The target is a PaaI family thioesterase from Halobacteriales.

Target sequence: MPASEELERELQEHGLFHWLDLDIVTVEPGRAVFDLPFDEKFANVSSGTVHGGITATVIDTASGFALRSTFEDPARAALTTTDLNVRYVRPARGDLRVSAEVVRAGSSMGVTECEVTTAHEGEASDASRSSSDERSESDGGERKVVATGGTTYRLFKDGGADGTDGGADGADTDAAADED

Starting minibinder: SQRELLRFLIEYWREQLRSAESLEREVAAERAAVGPGDREEAEELREMAEALARRKRQARAMIRELEEELQ

A model of the two together, with the target as the first chain:
């Protein structure tokens, strides 16, 4: 059975993730891309921008899926966030896309990095209604980064990646640490 | 609504705090069981314990801030 179908089902059935209404664009080994369609429920009333806490939540969600996708049985992969960092770069307006990539997947730890972007150019509210109403809404323009981040996860031996003795164990051992 | 948003974020961080606390207990048990010849494993577990301590502080601070905003 495709791992993406099981992960999609989990996204729909988890109570917290259900509320977000994340759309999966891609889930493949070591990479996950989700869309978060804009909804007023995510926005600060005074600014209209998506709350930074929501941005952090989607980074964590996409990162976890990206990492789980690298294992033979993603549905049985268990992980717990041990560190989450977010750098807010621009106001988060409109629909957002989060792209997460695995940097390292060891036997007990996994590390990701993420980028959150928008196609929203800050379209002025004074947009002309004549010919410019017909201006192509194609987003051929460059996507803007609204946040960057990353996460670190603890992987569980018997649930994480099925790699408790699969050779990934110790693959990231750093021999330099024995300088005592 | 804004209250719904804040409640969602509070619940997210509470789940994160519970998960970190649970993993911290597991890491403590693993550290106690690590053999004297397993220096690399011991170091990884120590680093993980430190990361979890920071994670718990982060989660508690976020919950406190969000609860104050919800009032």
């Amino acid at each position: 059975m495709p791992a993406s179908e099981e992960l999609e089902r989990e996204l729909q059935e988890h109570g917290l993730f259900h509320w977000l209404d994340l759309d999966i664009v891609t889930v493949e080994p070591g990479r996950a891309v989700f869309d978060l369609p804009f909804d007023e429920k995510f926005a600060n009333v005074s600014s209209g921008t998506v709350h930074g806490g929501i941005t952090a939540t989607v980074i964590d969600t996409a990162s976890g899926f990206a990492l789980r996708s690298t294992f033979e049985d993603p549905a049985r992969a268990a992980l717990t966030t041990t560190d989450l960092n977010v750098r807010y770069v621009r106001p988060a307006r409109g629909d957002l896309r989060v792209s997460a990539e695995v940097v390292r997947a060891g036997s007990s730890m996994g590390v990701t990095e993420c980028e959150v972007t928008t196609a929203h150019e800050g379209e002025a509210s004074d947009a002309s209604r004549s010919s410019s109403d017909e201006r192509s809404e194609s987003d051929g323009g460059e996507r803007k980064v609204v946040a960057t981040g990353g996460t670190t996860y603890r992987l569980f031996k018997d649930g994480g990646a099925d790699g408790t003795d699969g050779g990934a164990d110790g693959a990231d051992t750093d021999a330099a640490a024995d300088e005592d | 609504s804004q209250r719904e948003l804040l409640r969602f974020l509070i619940e997210y961080w509470r789940e994160q705090l519970r998960s970190a606390e649970s993993l911290e207990r597991e890491v403590a048990a693993e550290r106690a069981a690590v053999g004297p010849g397993d220096r690399e494993e011991a170091e990884e577990l120590r680093e993980m314990a430190e990361a979890l301590a920071r994670r718990k502080r982060q989660a508690r601070a976020m919950i406190r801030e969000l609860e104050e905003e919800l009032q």

Every structure and outcome below is a computational prediction, not a measurement.

## Mutant 1

Leu5Glu with Leu9Phe, scored against the target, gives a large predicted loss in affinity. Both leucines sit on the binder's first helix, Leu5 against target Phe42, His51 and Ile54, and Leu9 against target His51 and Gly53. The mutant has no reliable pose. Burying a carboxylate or crowding in a ring could each be responsible.

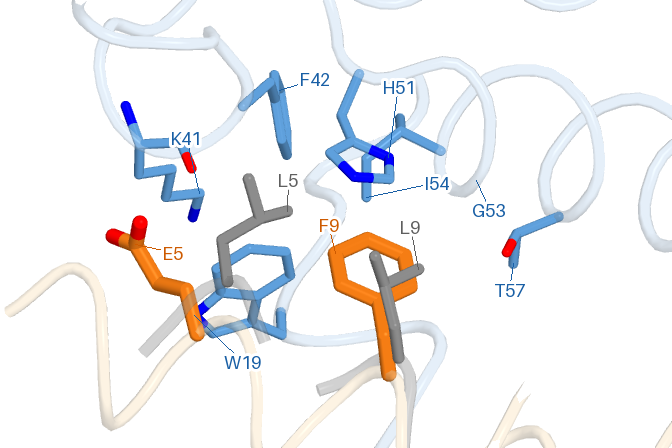
Leu5Glu and Leu9Phe laid onto the earlier pose near target Phe42, His51, Gly53 and Ile54, with old side chains gray, new ones orange and target residues blue. Only one of the repeated predictions is pictured each time, with dashes for its possible hydrogen bonds; the text follows the consensus of the predictions, so the two can differ.

## Mutant 2

Leu5Tyr, Glu40Leu and Leu52Phe versus the current lead, still the starting design: the prediction strongly favors the lead. On the second helix, Glu40 has no stable target contact, while Leu52 rests on target Thr82. No convincing complex emerges, perhaps because aromatic rings overfill the spaces at 5 or 52.

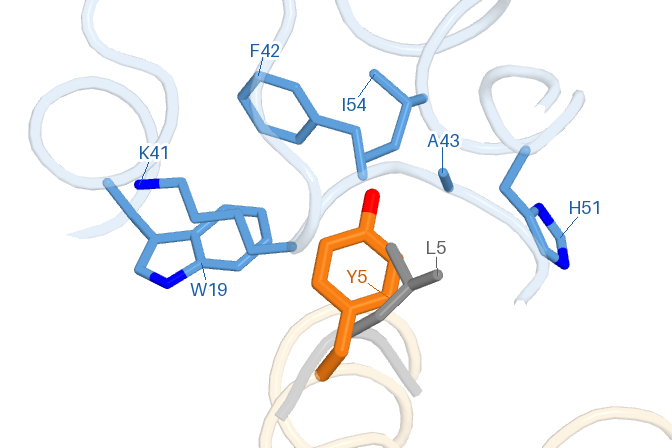
Leu5Tyr laid onto the earlier pose beside target Phe42, His51 and Ile54.

## Mutant 3

Engineered into the current lead, Ser1Val, Leu5Phe and Leu9Glu greatly loosen predicted binding. Ser1 only grazes target Lys41, so I suspect the lost leucines. Swapping the ring and charge of mutant 1 still leaves the placement uncertain.

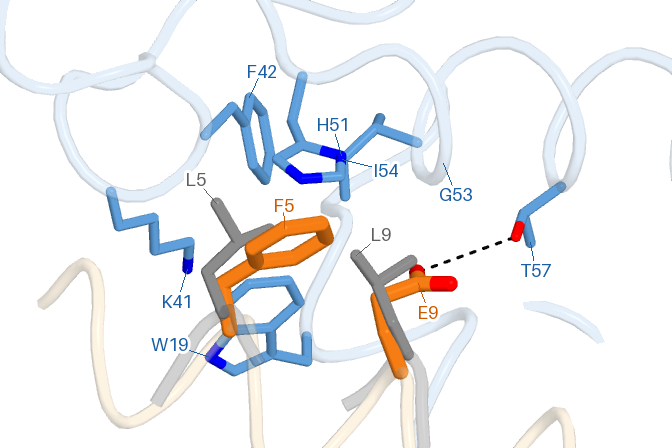
Leu5Phe and Leu9Glu near target Phe42, His51, Gly53 and Ile54.

## Mutant 4

Leu5Tyr with Phe8His is flagged for a large predicted affinity loss. In the lead, Phe8 lies against target Leu16, Trp19, Leu20, Ile54 and Thr57, a mostly greasy surface that should suit polar histidine poorly. With no dependable pose and Leu5 also changed, the blame cannot be divided.

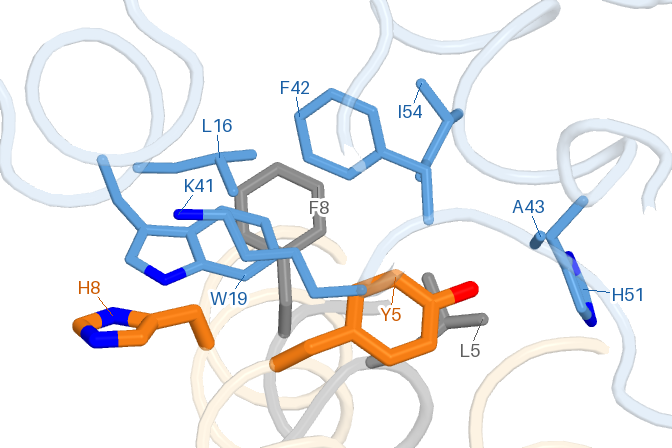
Leu5Tyr and Phe8His beside target Leu16, Trp19, Phe42 and Ile54.

## Mutant 5

After Tyr12Trp and Glu26Gln, predicted affinity is higher. Tyr12 contacts target Thr57 and hydrogen bonds to target Asp60; tryptophan gives up that bond and lies against both. Further along the first helix, Gln26 settles onto target Phe156, which Glu26 only brushes, and binder Leu9 gains target Ile54.

The broader ring may repay the lost hydrogen bond, and a neutral amide may sit more comfortably on phenylalanine than an acid does. Both substitutions carry forward into the new lead.

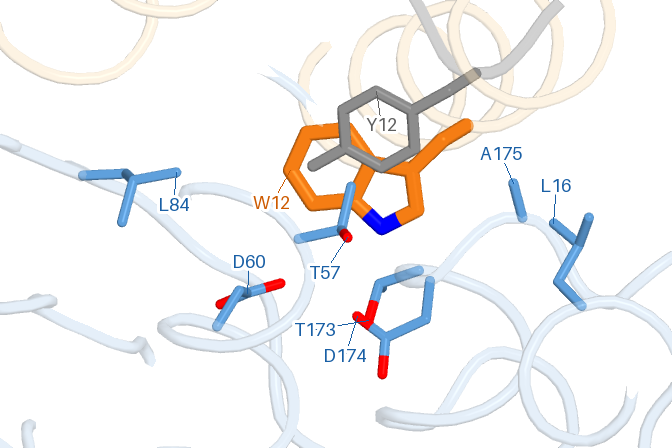
Tyr12Trp beside target Leu16, Thr57, Asp60 and Leu84.

## Mutant 6

Scored against the target, Ser1Gly, Glu41Phe and Arg55Tyr bring a predicted gain in affinity. Gly1 still skims target Lys41, and binder position 41 has no lasting contact before or after. On the second helix, however, Arg55 reaches only target Thr81 in the lead, whereas Tyr55 covers Thr81, Thr82 and Leu84. Binder Trp12 and Trp13 also pick up Leu84, and binder Gln16 hydrogen bonds to Thr81.

A flat ring lying across this target strand is the likeliest explanation, though it is not tested alone. This mutant becomes the current lead.

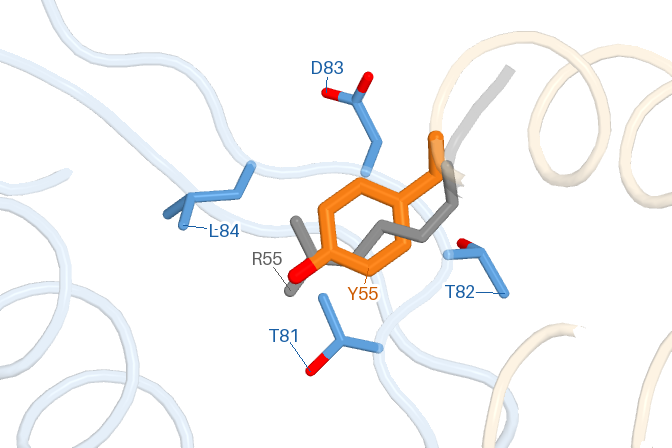
Arg55Tyr next to target Thr81, Thr82, Asp83 and Leu84.

## Mutant 7

Met48Ala with Leu52Ile versus the current lead is roughly a tie in predicted binding. Met48 spans target Met109 and Arg154, while alanine keeps only Arg154. Ile52 loses most of leucine's contact with target Thr82, the pose shifts, and binder Gln16 drops its hydrogen bond. The contacts do not explain why this costs so little. The lead stays.

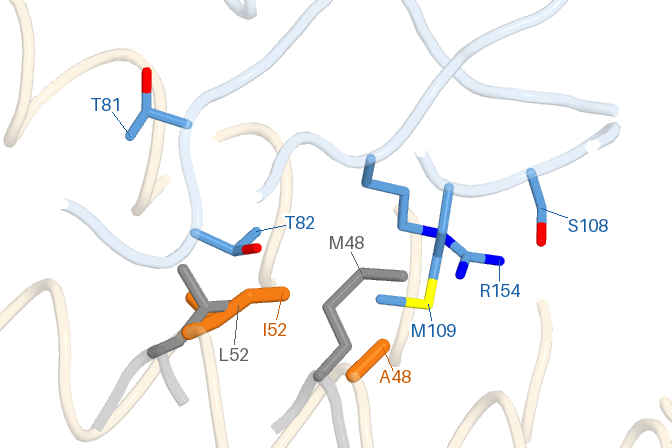
Met48Ala and Leu52Ile near target Thr82, Met109 and Arg154.

## Mutant 8

Putting Gln2Glu and Tyr55Arg into the current lead sharply weakens predicted binding. Residue 2 touches target Val45 either way, but Arg55 retreats to target Thr81 alone. Binder Trp12 and Trp13 lose target Leu84, and the Gln16 hydrogen bond disappears; binder Phe8 gains target Thr57. This undoes the contacts gained in mutant 6, suggesting that Tyr55 also helps seat the first helix.

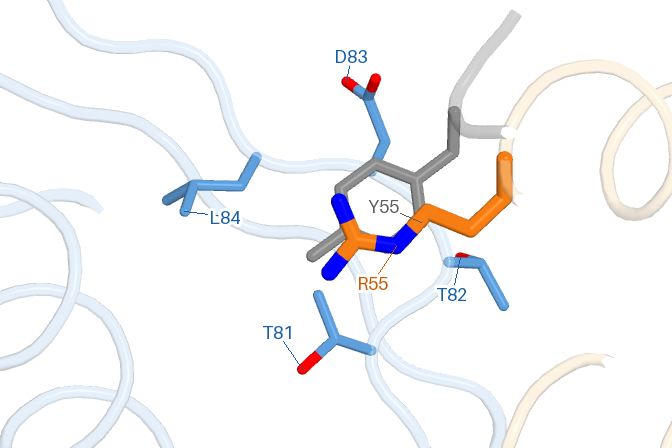
Tyr55Arg beside target Thr81, Thr82 and Leu84.

## Mutant 9

The flag on Trp13His with Glu15Trp is a predicted affinity loss. Trp15 extends glutamate's contact with target Leu16 to target His14 and Phe17, but the smaller His13 no longer reaches target Leu84. Binder Trp12 and Tyr55 lose Leu84 too, and binder Glu44 loses a hydrogen bond to target Ser108. The new packing apparently cannot compensate for breaking up the aromatic cluster.

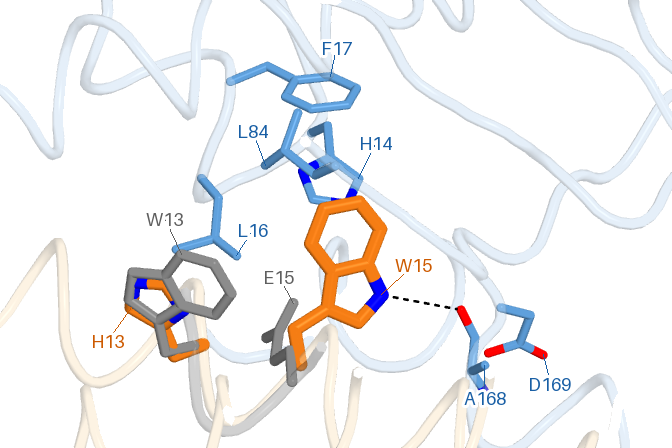
Trp13His and Glu15Trp with target His14, Leu16, Phe17 and Leu84.

## Mutant 10

With Phe8Ile and Leu9Lys, modelled affinity is far lower. The lead's Phe8 covers target Leu16, Trp19, Leu20 and Ile54, and its Leu9 meets target His51, Gly53 and Ile54. The mutant cannot be placed with confidence. Lysine would bring charge into a snug spot, and beta-branched isoleucine may fit the helix less well.

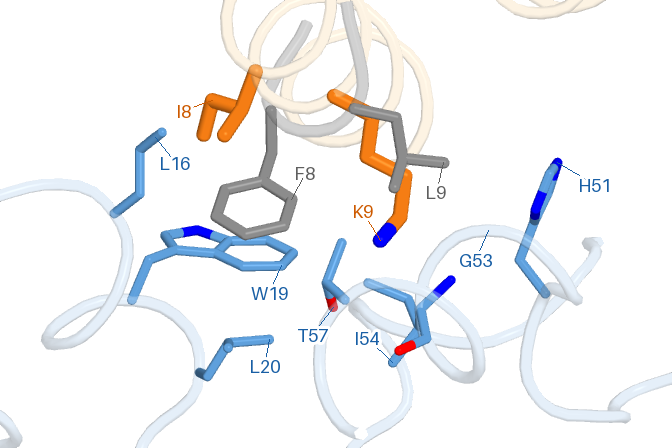
Phe8Ile and Leu9Lys laid onto the earlier pose near target Leu16, Trp19, His51 and Ile54.

## Mutant 11

Glu11His with Glu69Lys, scored against the target, shows essentially no change in predicted affinity. His11 leans on target Leu16 more than glutamate does, Lys69 gives up a faint contact with target His51, and binder Trp13 slips off target Leu84. These small changes may cancel, and neither substitution is kept.

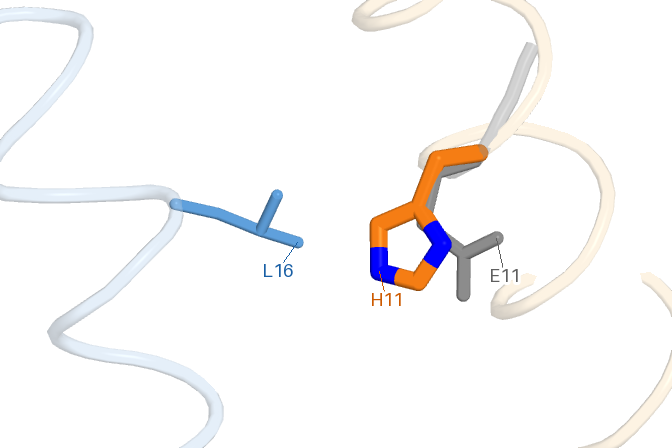
Glu11His beside target Leu16.

## Mutant 12

Comparing Phe8Glu plus Met48Asp with the current lead, predicted binding favors the lead by a wide margin. Acids replace nonpolar residues facing target Leu16 and Trp19 at one end and target Met109 and Arg154 at the other, and no credible pose results. Since mutant 7 tolerates alanine at 48, the trouble is plausibly the cost of burying charge, especially at 8.

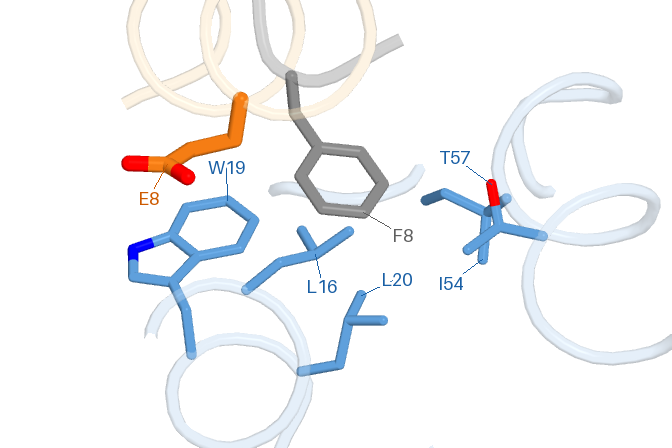
Phe8Glu among target Leu16, Trp19, Leu20 and Ile54.

## Mutant 13

Built into the current lead, Leu9Ala, Phe41Tyr and Glu69Arg are predicted to loosen binding greatly. Phe41 and Glu69 make little or no target contact, which points to position 9. Alanine is probably too short to fill leucine's place against target His51, Gly53 and Ile54, though there is no trustworthy pose to check.

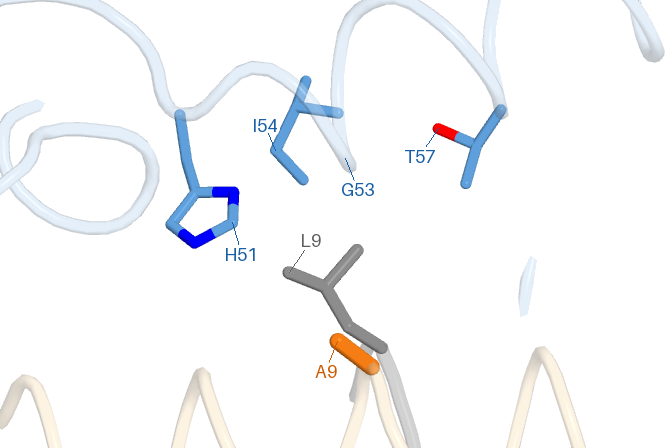
Leu9Ala laid onto the earlier pose beside target His51, Gly53 and Ile54.

## Mutant 14

Phe8Tyr, Leu9Ser and Ser22Arg raise a flag for a large predicted drop in affinity. Ser22 has no regular partner on the target. The other substitutions bring hydroxyls to the hydrophobic surface around target Ile54, and serine also removes bulk. Either could explain why the model finds no settled pose.

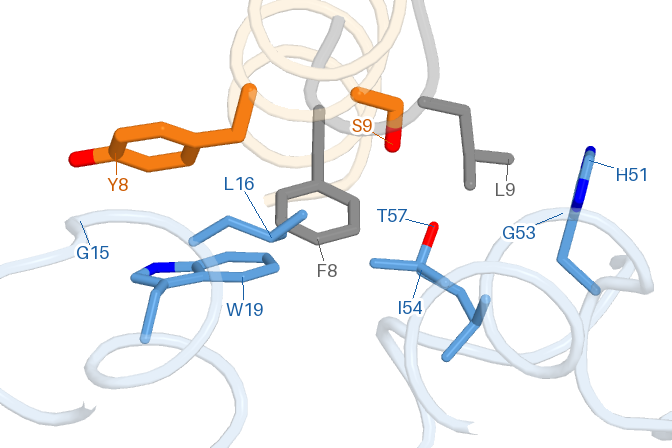
Phe8Tyr and Leu9Ser near target Leu16, Trp19, His51 and Ile54.

## Mutant 15

After Val27Glu and Tyr55Gln, computed affinity is much lower. Residue 27 only brushes target Arg154 in either form. Gln55 keeps target Thr82 but loses Thr81 and Leu84, while binder Ser19 gains a hydrogen bond to target Thr80. Like arginine, glutamine seems a poor replacement for the ring.

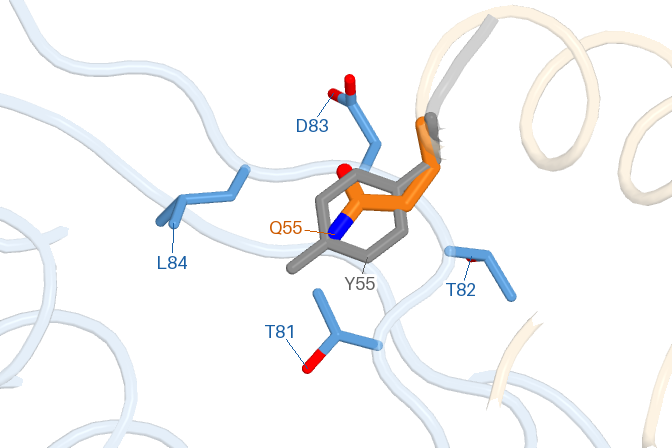
Tyr55Gln next to target Thr81, Thr82 and Leu84.

## Mutant 16

Scoring Phe8Leu with Glu44Asp against the target gives a predicted affinity gain. Leu8 retains target Leu16 and Trp19 but lets go of Leu20 and Ile54. Asp44 trades glutamate's hydrogen bond to target Ser108 for contact with target Met109. Elsewhere, binder Leu5 gains target Trp19, binder Leu6 touches target His51, and binder Glu69 hydrogen bonds to it, while binder Gln2 leaves target Val45.

A smaller hydrophobic residue at 8 may let its neighbors settle closer, although Asp44 could contribute too. The earlier losses at 8 all include other interface changes, so they never established a need for phenylalanine. Both substitutions pass into the new lead.

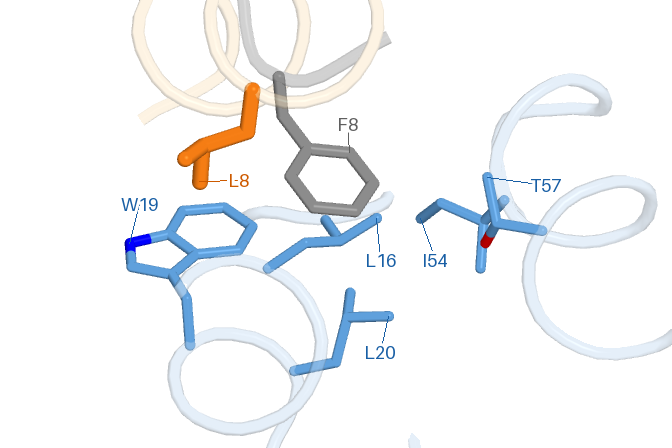
Phe8Leu with target Leu16, Trp19, Leu20 and Ile54.

## Mutant 17

Phe41Tyr with Asp44Phe versus the current lead: a large predicted advantage to the lead. Residue 41 loses a glancing contact with target Ser108, and Phe44 lands on Ser108 instead of target Met109. The pose shifts, and although binder Trp12 gains target Phe17, binder Leu9 leaves target His51, binder Gln26 leaves target Phe156, and binder Glu30 loses its salt bridge to target Arg154. The bulk at 44 may be levering the binder out of position.

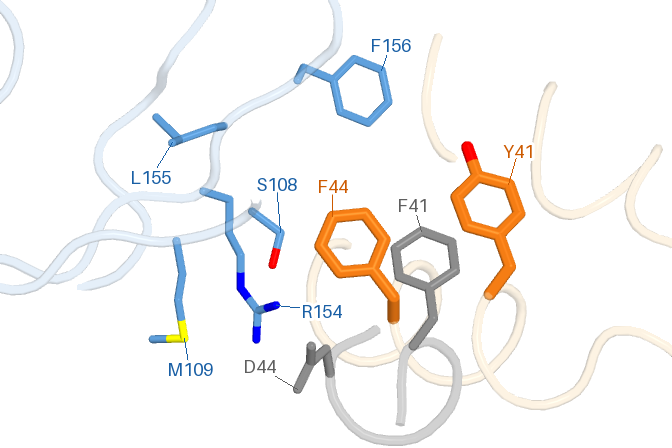
Asp44Phe and Phe41Tyr near target Ser108, Met109, Arg154 and Phe156.

## What the predictions favor

The best design is mutant 16, with a confidently modelled interface and far better predicted binding than the start. It carries Ser1Gly, Phe8Leu, Tyr12Trp, Glu26Gln, Glu41Phe, Glu44Asp and Arg55Tyr.

Final minibinder: GQRELLRLLIEWWREQLRSAESLERQVAAERAAVGPGDREFAEDLREMAEALARYKRQARAMIRELEEELQ

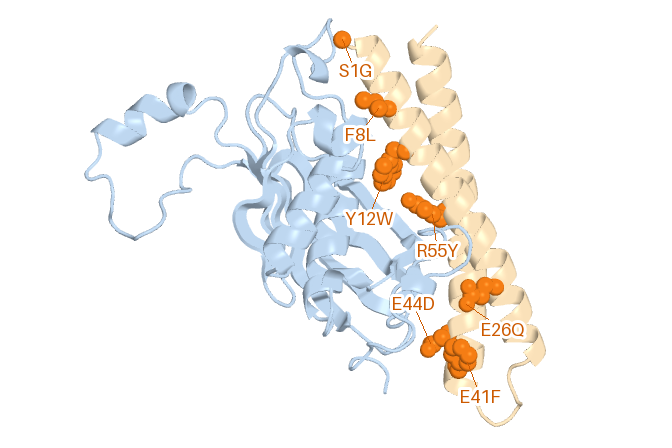
The final complex, with the target pale blue, the binder pale orange and side chains that differ from the start as orange spheres.

No substitution is tested alone, so these preferences are inferences. The predictions favor leucines at binder positions 5, 8 and 9, against target Leu16, Trp19, Phe42, His51 and Ile54. Every mutant that replaces Leu5 or Leu9 loses its reliable pose, whether the newcomer is charged, aromatic or small.

They also favor aromatics in the middle: binder Trp12 over target Thr57 and Asp60, Trp13 on target Leu84, and Tyr55 along target Thr81, Thr82 and Leu84. At the far end, the best design has binder Leu23 and neutral Gln26 on target Phe156, and binder Glu30 paired with target Arg154. Binder positions 11, 48, 52 and 69 tolerate some change.

The things to avoid are charged or polar groups at binder positions 5, 8 and 9, a flexible polar side chain in place of Tyr55, and probably a bulky ring at 44.